Engineer: The target is the immunoglobulin domain-containing protein oig-4, from Protostomia: MSFRLWGRCIFFFCFLLEAIDSRGGRRGGKGKGKSNLQFAQVAEFSLVQTVLSDNRSAQIITGSHFSQTYRLGYKLLIICKARGDPRPTIKWYKEGAEIQPKASIHYYEKPIENDTIWSKLEVDPATMGDQGVYACVANNPHGVMAKNFKAEYTY

The starting design is an 87-residue minibinder: SREEKLMEMVRIHARLVLRALREAGLEEEAREFQSLVDRIMNEDLTEEEMREALDRMAKYNAKAPKGTKEGRKARLAQAVVIEALKQ

Here is the predicted structure of the unmutated complex.
């Protein structure tokens, strides 16, 4: 195994995941105030984006806010919209695993033009057990991008 | 290439899991996990051996606390690797 994988990938991927690299020894000088906030924001939206040399890769262009509050017995709705060439697919994950089917979980998607897909995860009715960290993962042959959403209930 | 992108994703996933384990005080698990990662990175694994190794990585990922930032990042990276392997 060699570092030949680090060429163009190092430039983009390390930049997006600088918080991770700050633990690997020689830190890139990104660990202070505004830099930490900026990288944390990027990490939550595009934590593990493959390094891309073009703009054909799957990219999540809009989505629900990271913090998602729902009322017990009502709907939990999370939205993710991705663009790429070819048009990406979107898969929903919870706590790092593909979501298992159950009667309260519904998926909706809408292709938009030839390069964009809108997807919605709906949990109805949502219960205490539906709390946790969700992710949408947008994928096409040129790259993968994912975004987290933390769902918490209120009474 | 596909293989190069996959190995990069695996490397990043591994760093996130390792960080999450250490932040949780799970040092023995972290050492065991590091050994698994070293095998993945330094040996020529078949596609089936790679899939099995990634399954083992997921078991260590599951030991990381869910509520921490590091744990959330590690689980997100796992989802990315799973989808990338389907290509």
């Amino acid at each position: 195994m060699s570092f030949r994988l680090w060429g163009r990938c190092i430039f983009f991927f390390c930049f997006l995941l600088e918080a991770i690299d700050s633990r690997g020894g020689r830190r890139g000088g990104k660990g202070k105030g505004k830099s930490n906030l900026q990288f944390a924001q990027v990490a939550e939206f595009s934590l593990v984006q493959t390094v891309l040399s073009d703009n054909r890769s799957a990219q999540i262009i809009t989505g629900s806010h990271f913090s998602q509050t729902y009322r017990l017995g009502y709907k939990l709705l999370i939205i993710c919209k991705a663009r790429g060439d070819p048009r990406p697919t979107i898969k929903w994950y919870k706590e790092g695993a593909e979501i298992q089917p159950k009667a309260s979980i519904h998926y909706y998607e809408k292709p938009i033009e030839n390069d964009t897909i809108w997807s919605k995860l709906e949990v109805d009715p949502a219960t205490m057990g539906d709390q946790g960290v969700y992710a949408c993962v947008a994928n096409n042959p040129h790259g993968v991008m994912a975004k987290n959403f933390k769902a918490e209930y209120t009474y | 290439s596909r293989e190069e992108k996959l190995m990069e994703m695996v490397r990043i996933h591994a760093r996130l899991v390792l960080r999450a384990l250490r932040e949780a005080g799970l040092e023995e698990e972290a050492r065991e996990f590091q050994s698994l990662v070293d095998r993945i990175m330094n040996e020529d694994l078949t596609e089936e051996e790679m899939r099995e190794a990634l399954d083992r990585m997921a078991k260590y990922n599951a030991k990381a606390p869910k509520g921490t930032k590091e744990g959330r990042k590690a689980r997100l990276a796992q989802a990315v690797v799973i989808e990338a392997l389907k290509q």

Where do they meet?

Analyst: Binder helix 4 lies across target strands bearing Leu47, Tyr93, Val137 and Ala146, and beside the target's Glu95–Gly96 loop. Helix 1 touches target Phe13, Leu17, Ile20 and Thr50. These complexes are computer models, so every binding outcome is a prediction, not a measurement.

Engineer: Take the binder replacement Arg75→Val, in helix 4. Is that mutant an upgrade or a downgrade?

Analyst: A large predicted downgrade. Arg75 rests against target Glu95 and Gly96, while the mutant has no reliable pose. Valine is short, uncharged and less suited to a helix, so it probably cannot serve that acidic loop.

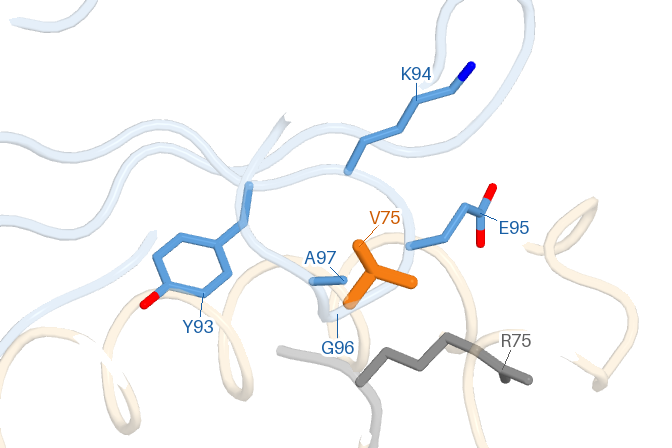
Arg75→Val overlaid on the parent pose near target Glu95 and Gly96, with the old side chain gray, the new orange and target residues blue. In every panel, a dashed line is a polar contact in that particular model; a bond that most other predictions lack is treated as absent in the text.

Engineer: Is binding impaired by Ala79→Leu, one turn along?

Analyst: Yes, it's predicted to weaken. Ala79 sits against target Tyr93, and with leucine no dependable pose emerges. I infer that the helix passes too close to the ring for the extra bulk.

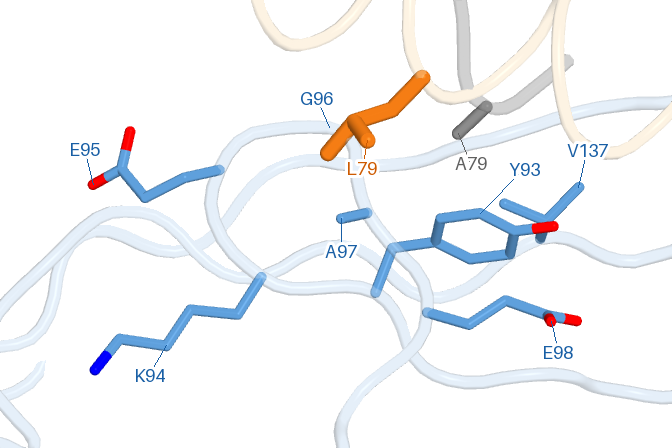
Ala79→Leu overlaid on the parent pose near target Tyr93 and Val137.

Engineer: Is Glu4→Asp, in helix 1, an upgrade?

Analyst: No, more of a sidegrade in the predictions. Neither acid holds a steady contact with the target. The pose shifts and binder Glu83 picks up packing on target Asn139, without apparent benefit. We keep the parent sequence, our best so far.

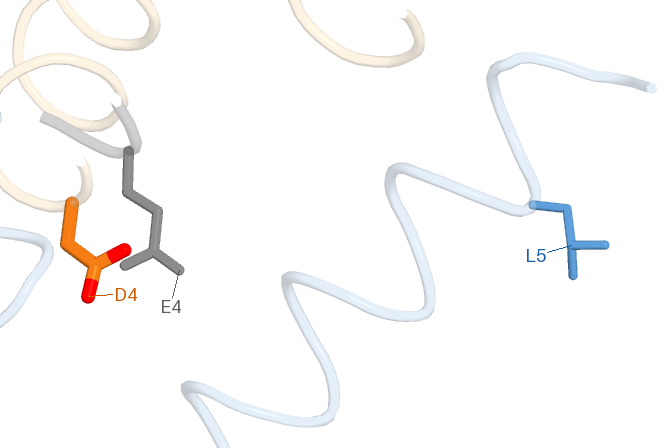
Glu4→Asp, with target Leu5.

Engineer: Which way does Leu76→Ser, in helix 4, take binding?

Analyst: Sharply down, as modelled. Leu76 nestles against target Leu47, Ala146 and Asn148, whereas the serine mutant cannot be placed with confidence. A small polar side chain would likely leave that largely nonpolar patch uncovered.

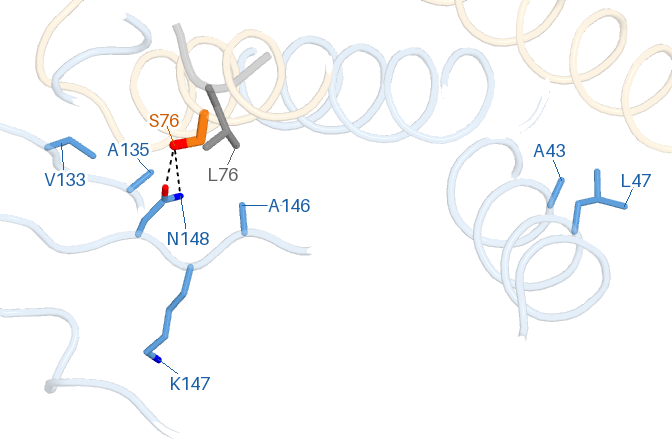
Leu76→Ser, with target Leu47, Ala146 and Asn148.

Engineer: Is binding impaired by Arg19→Glu, in helix 1?

Analyst: Not at all; it's predicted to be greatly enhanced. Arg19 packs against target Ile20 and hydrogen-bonds to its backbone, while glutamate has no lasting contact. The binder repositions: its Lys5 bonds to the backbone of target Asn140, and its Met9 meets target Leu47 and Gln49.

Binder Arg72 also leaves the like charge of target Lys150, though binder Val80 and Glu83 each lose a contact. Perhaps releasing Ile20 permits a better overall seating. This mutant becomes the parent sequence.

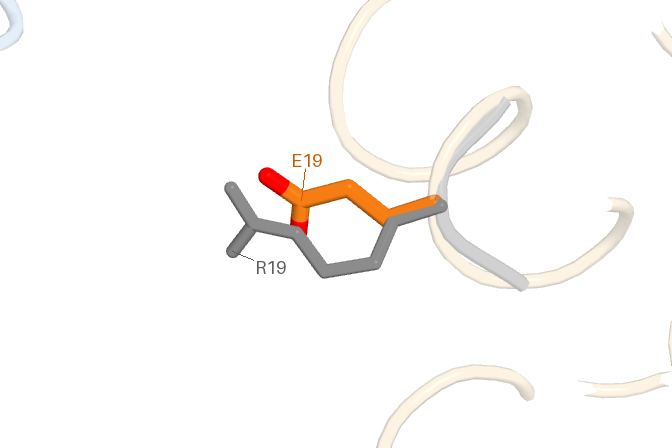
Arg19→Glu, with the old binder overlaid on the new pose and no target residue close enough to draw.

Engineer: Is Leu76→Phe an upgrade?

Analyst: No, a large predicted downgrade. In this parent, Leu76 touches target Ser46, Leu47, Ala146, Lys147 and Asn148. Phenylalanine yields no trustworthy pose, which suggests that the patch needs the right shape as well as hydrophobicity.

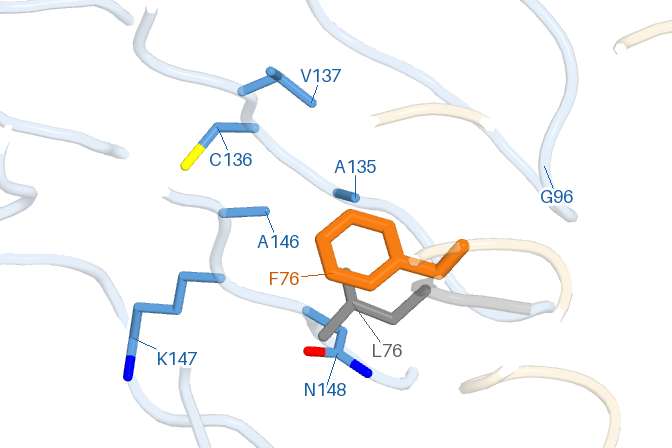
Leu76→Phe, with target Ala135, Ala146, Lys147 and Asn148.

Engineer: Is Glu83→Asp, late in helix 4, an upgrade or a downgrade?

Analyst: A steep downgrade is predicted. Glu83 lies against target Lys91 and Val137 and hydrogen-bonds to target Tyr93, despite the like charge of target Glu98 nearby. The mutant's pose is uncertain. Aspartate keeps the charge but is one carbon shorter, so reach probably matters.

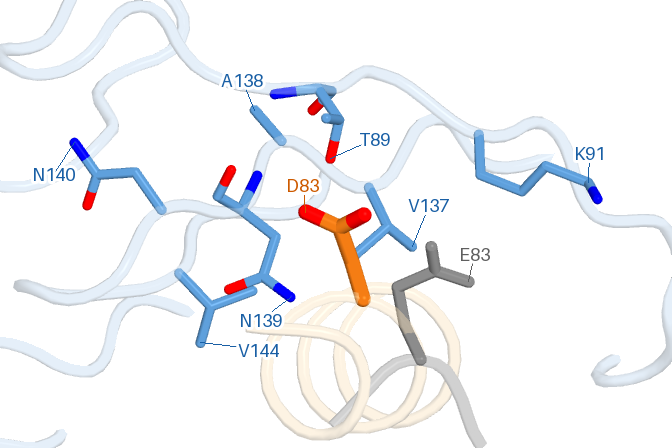
Glu83→Asp overlaid on the parent pose near target Lys91, Val137 and Asn139.

Engineer: Does Met9→Leu, in helix 1, impair binding?

Analyst: Yes, severely in the model. Met9 contacts target Leu47 and Gln49; leucine meets target Val144 instead, in a shifted pose. Methionine's long, flexible chain may fit along that strand in a way branched leucine cannot.

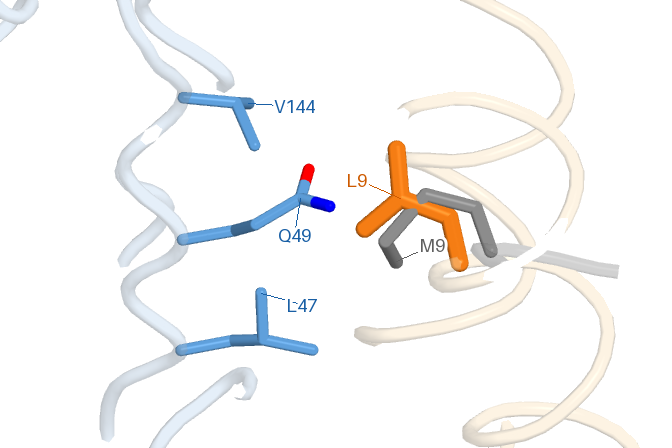
Met9→Leu, with target Leu47, Gln49 and Val144.

Engineer: Is Glu47→Leu, in binder helix 3, an upgrade?

Analyst: Yes, a predicted upgrade, and it joins Glu19 in the parent sequence. The pose moves, but neither side chain steadily touches the target, so the contacts don't explain the gain.

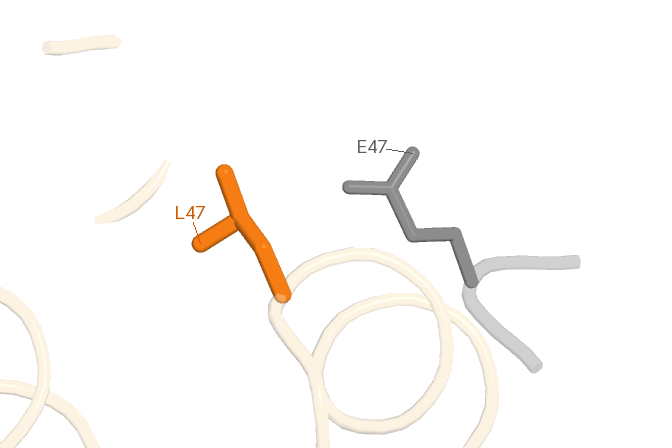
Glu47→Leu, with the old binder overlaid on the new pose and no target residue close enough to draw.

Engineer: On this parent, is Leu76→Phe an upgrade or a downgrade?

Analyst: A predicted downgrade. Leucine here touches target Ser46, Ala146 and Asn148. The ring gives up Ser46 and adds target Ala135 and Lys147, while the shifted binder's Arg2 bonds to the backbone of target Pro141. New contacts need not mean a better fit, and the ring may be displacing the helix.

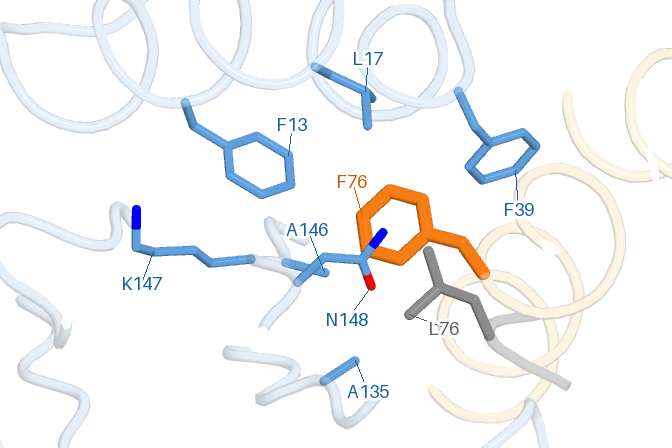
Leu76→Phe, with target Ala135, Ala146, Lys147 and Asn148.

Engineer: Is binding impaired by Glu4→Arg?

Analyst: No, it's predicted to be preserved. The pose shifts, but arginine engages the target no more steadily than glutamate. With both a shorter acid and a reversed charge tolerated, this position seems peripheral. The parent sequence stands.

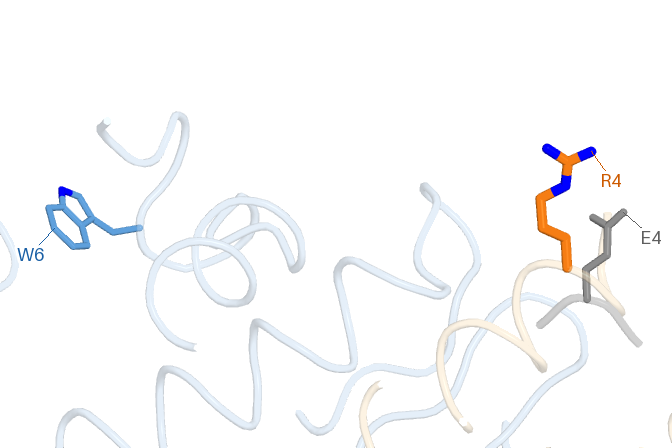
Glu4→Arg, with target Trp6.

Engineer: Is Gln78→Met, in helix 4, an upgrade?

Analyst: No, predicted binding falls a long way. Gln78 hydrogen-bonds to the backbone of target Gly96, which methionine only grazes in an altered pose. The side chains are similar in size, so losing the amide is the likely cost.

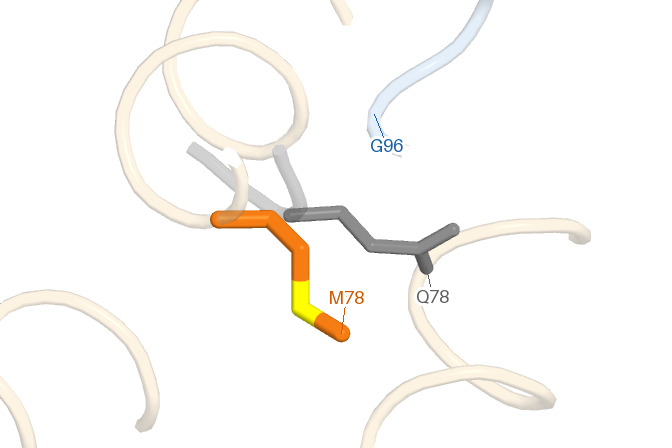
Gln78→Met, with target Gly96.

Engineer: And Val80→Tyr in the same helix, upgrade or downgrade?

Analyst: A major computed downgrade. Val80 fits among target Leu47, Val137 and Val144, and the mutant finds no convincing pose. That hydrophobic cluster probably lacks room for a large ring with a polar tip.

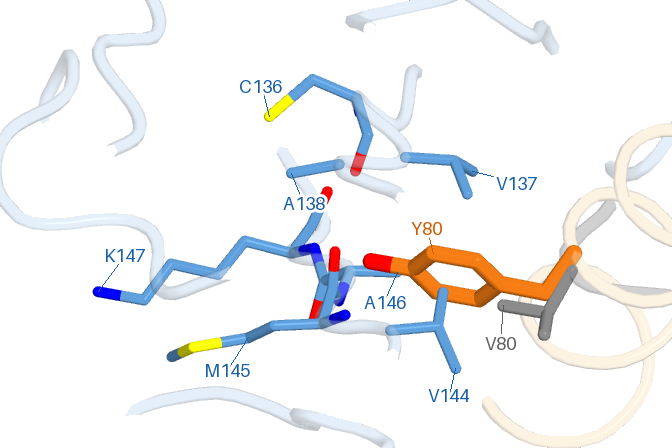
Val80→Tyr overlaid on the parent pose near target Val137, Val144 and Ala146.

Engineer: Is binding impaired by Arg72→Gln, early in helix 4?

Analyst: Not at all; a large improvement is predicted. Arg72 leans on target Phe66 and Val133. Glutamine keeps Val133, trades Phe66 for target Val42 and hydrogen-bonds to target Glu95.

As the pose adjusts, binder Arg2 and Lys5 reach target Val51 and binder Lys69 meets target Phe45, though binder Leu76 loses target Asn148. A shorter, neutral side chain may sit more comfortably by the valines while still bonding to the loop. Gln72 is carried into the parent sequence.

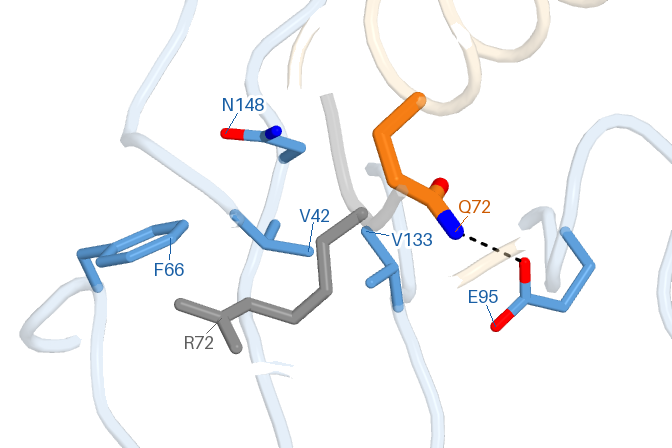
Arg72→Gln, with target Val42, Phe66, Glu95 and Val133.

Engineer: Is Arg75→Lys an upgrade?

Analyst: No, a large predicted downgrade. Arg75 now forms a salt bridge with target Glu95. Lysine still touches target Glu95 and Gly96 but makes no bridge. The binder shifts, losing Gln72's hydrogen bond and its contacts with target Val51 and Phe45, while regaining target Asn148. Since valine also fares badly, arginine's reach and broad charged tip seem to matter beyond charge alone.

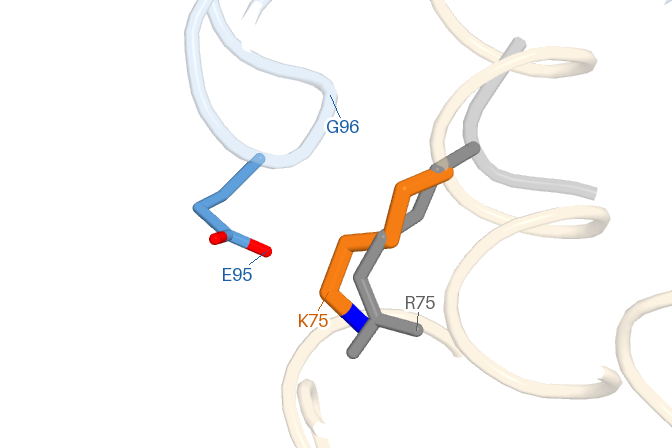
Arg75→Lys, with target Glu95 and Gly96.

Engineer: Is Lys66→Phe, in the binder loop before helix 4, an upgrade or a downgrade?

Analyst: A pronounced downgrade in the model. Lys66 lies against target Glu95. The ring goes instead to target Gln131, Gly132, Val133 and Lys150, and binder Gln72 loses its bond to Glu95. The new packing may draw the binder out of register with the acidic loop.

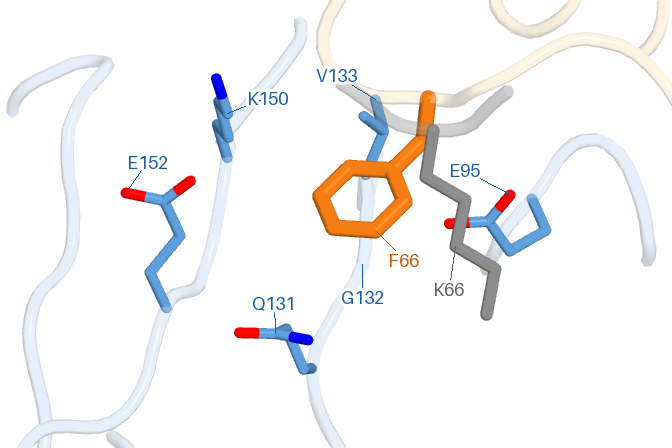
Lys66→Phe, with the old binder overlaid on the new pose near target Glu95, Gln131, Val133 and Lys150.

Engineer: Is binding impaired by Thr68→Leu, in that same binder loop?

Analyst: Yes, it's predicted to be badly impaired. Thr68 just brushes target Val42, and leucine has no stable contact. The shifted binder gains target Asn148 but loses its Arg2, Met9 and Lys69 contacts with target Val51, Gln49 and Phe45. Threonine's own contact is too slight to explain this; it may help shape the start of helix 4.

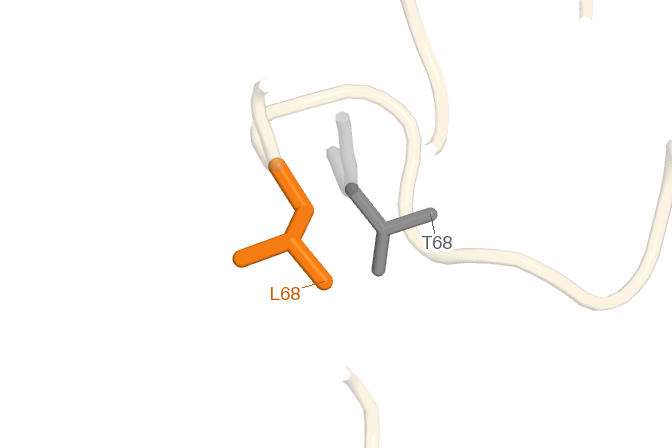
Thr68→Leu, with no target residue close enough to draw.

Engineer: Which design is best overall?

Analyst: The one combining Arg19→Glu, Glu47→Leu and Arg72→Gln. It has a confidently modelled interface and is predicted to bind far better than the start: SREEKLMEMVRIHARLVLEALREAGLEEEAREFQSLVDRIMNEDLTLEEMREALDRMAKYNAKAPKGTKEGQKARLAQAVVIEALKQ

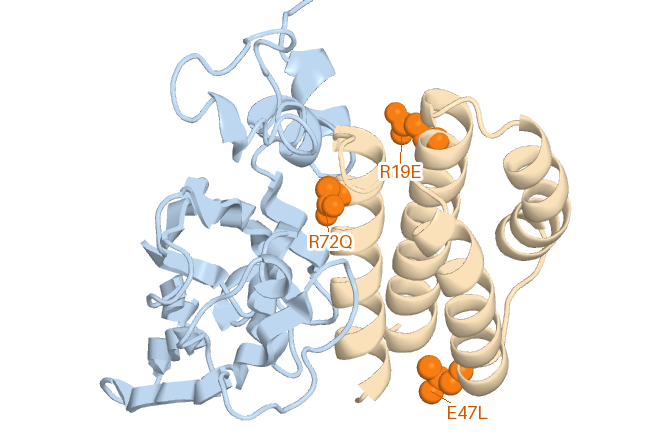
The final complex, with the target pale blue, the binder pale orange and side chains changed from the start as orange spheres.

Engineer: So what does this target want from a binder?

Analyst: The predictions favor a closely fitted helix 4. Its nonpolar side chains are modest in size: Leu76 against target Phe45, Leu47 and Ala146, Val80 against target Leu47 and Val144, and little Ala79 against target Tyr93.

Polar residues flank them. Binder Lys66, Gln72, Arg75 and Gln78 hold the target's Glu95–Gly96 loop, with a neutral amide preferred at 72 and arginine at 75. Binder Glu83 reaches target Tyr93, and binder Lys86 pairs with target Glu98, though Lys86 is never varied. Helix 1 supplies flexible Met9 against target Gln49.

Without any steady target contact, glutamate at binder position 19 and leucine at 47 are favored, while position 4 is tolerant. The models argue against extra bulk at binder positions 76, 79 and 80, serine at 76, shorter side chains at 75 and 83, leucine at 9, and hydrophobic replacements at 66, 68 and 78.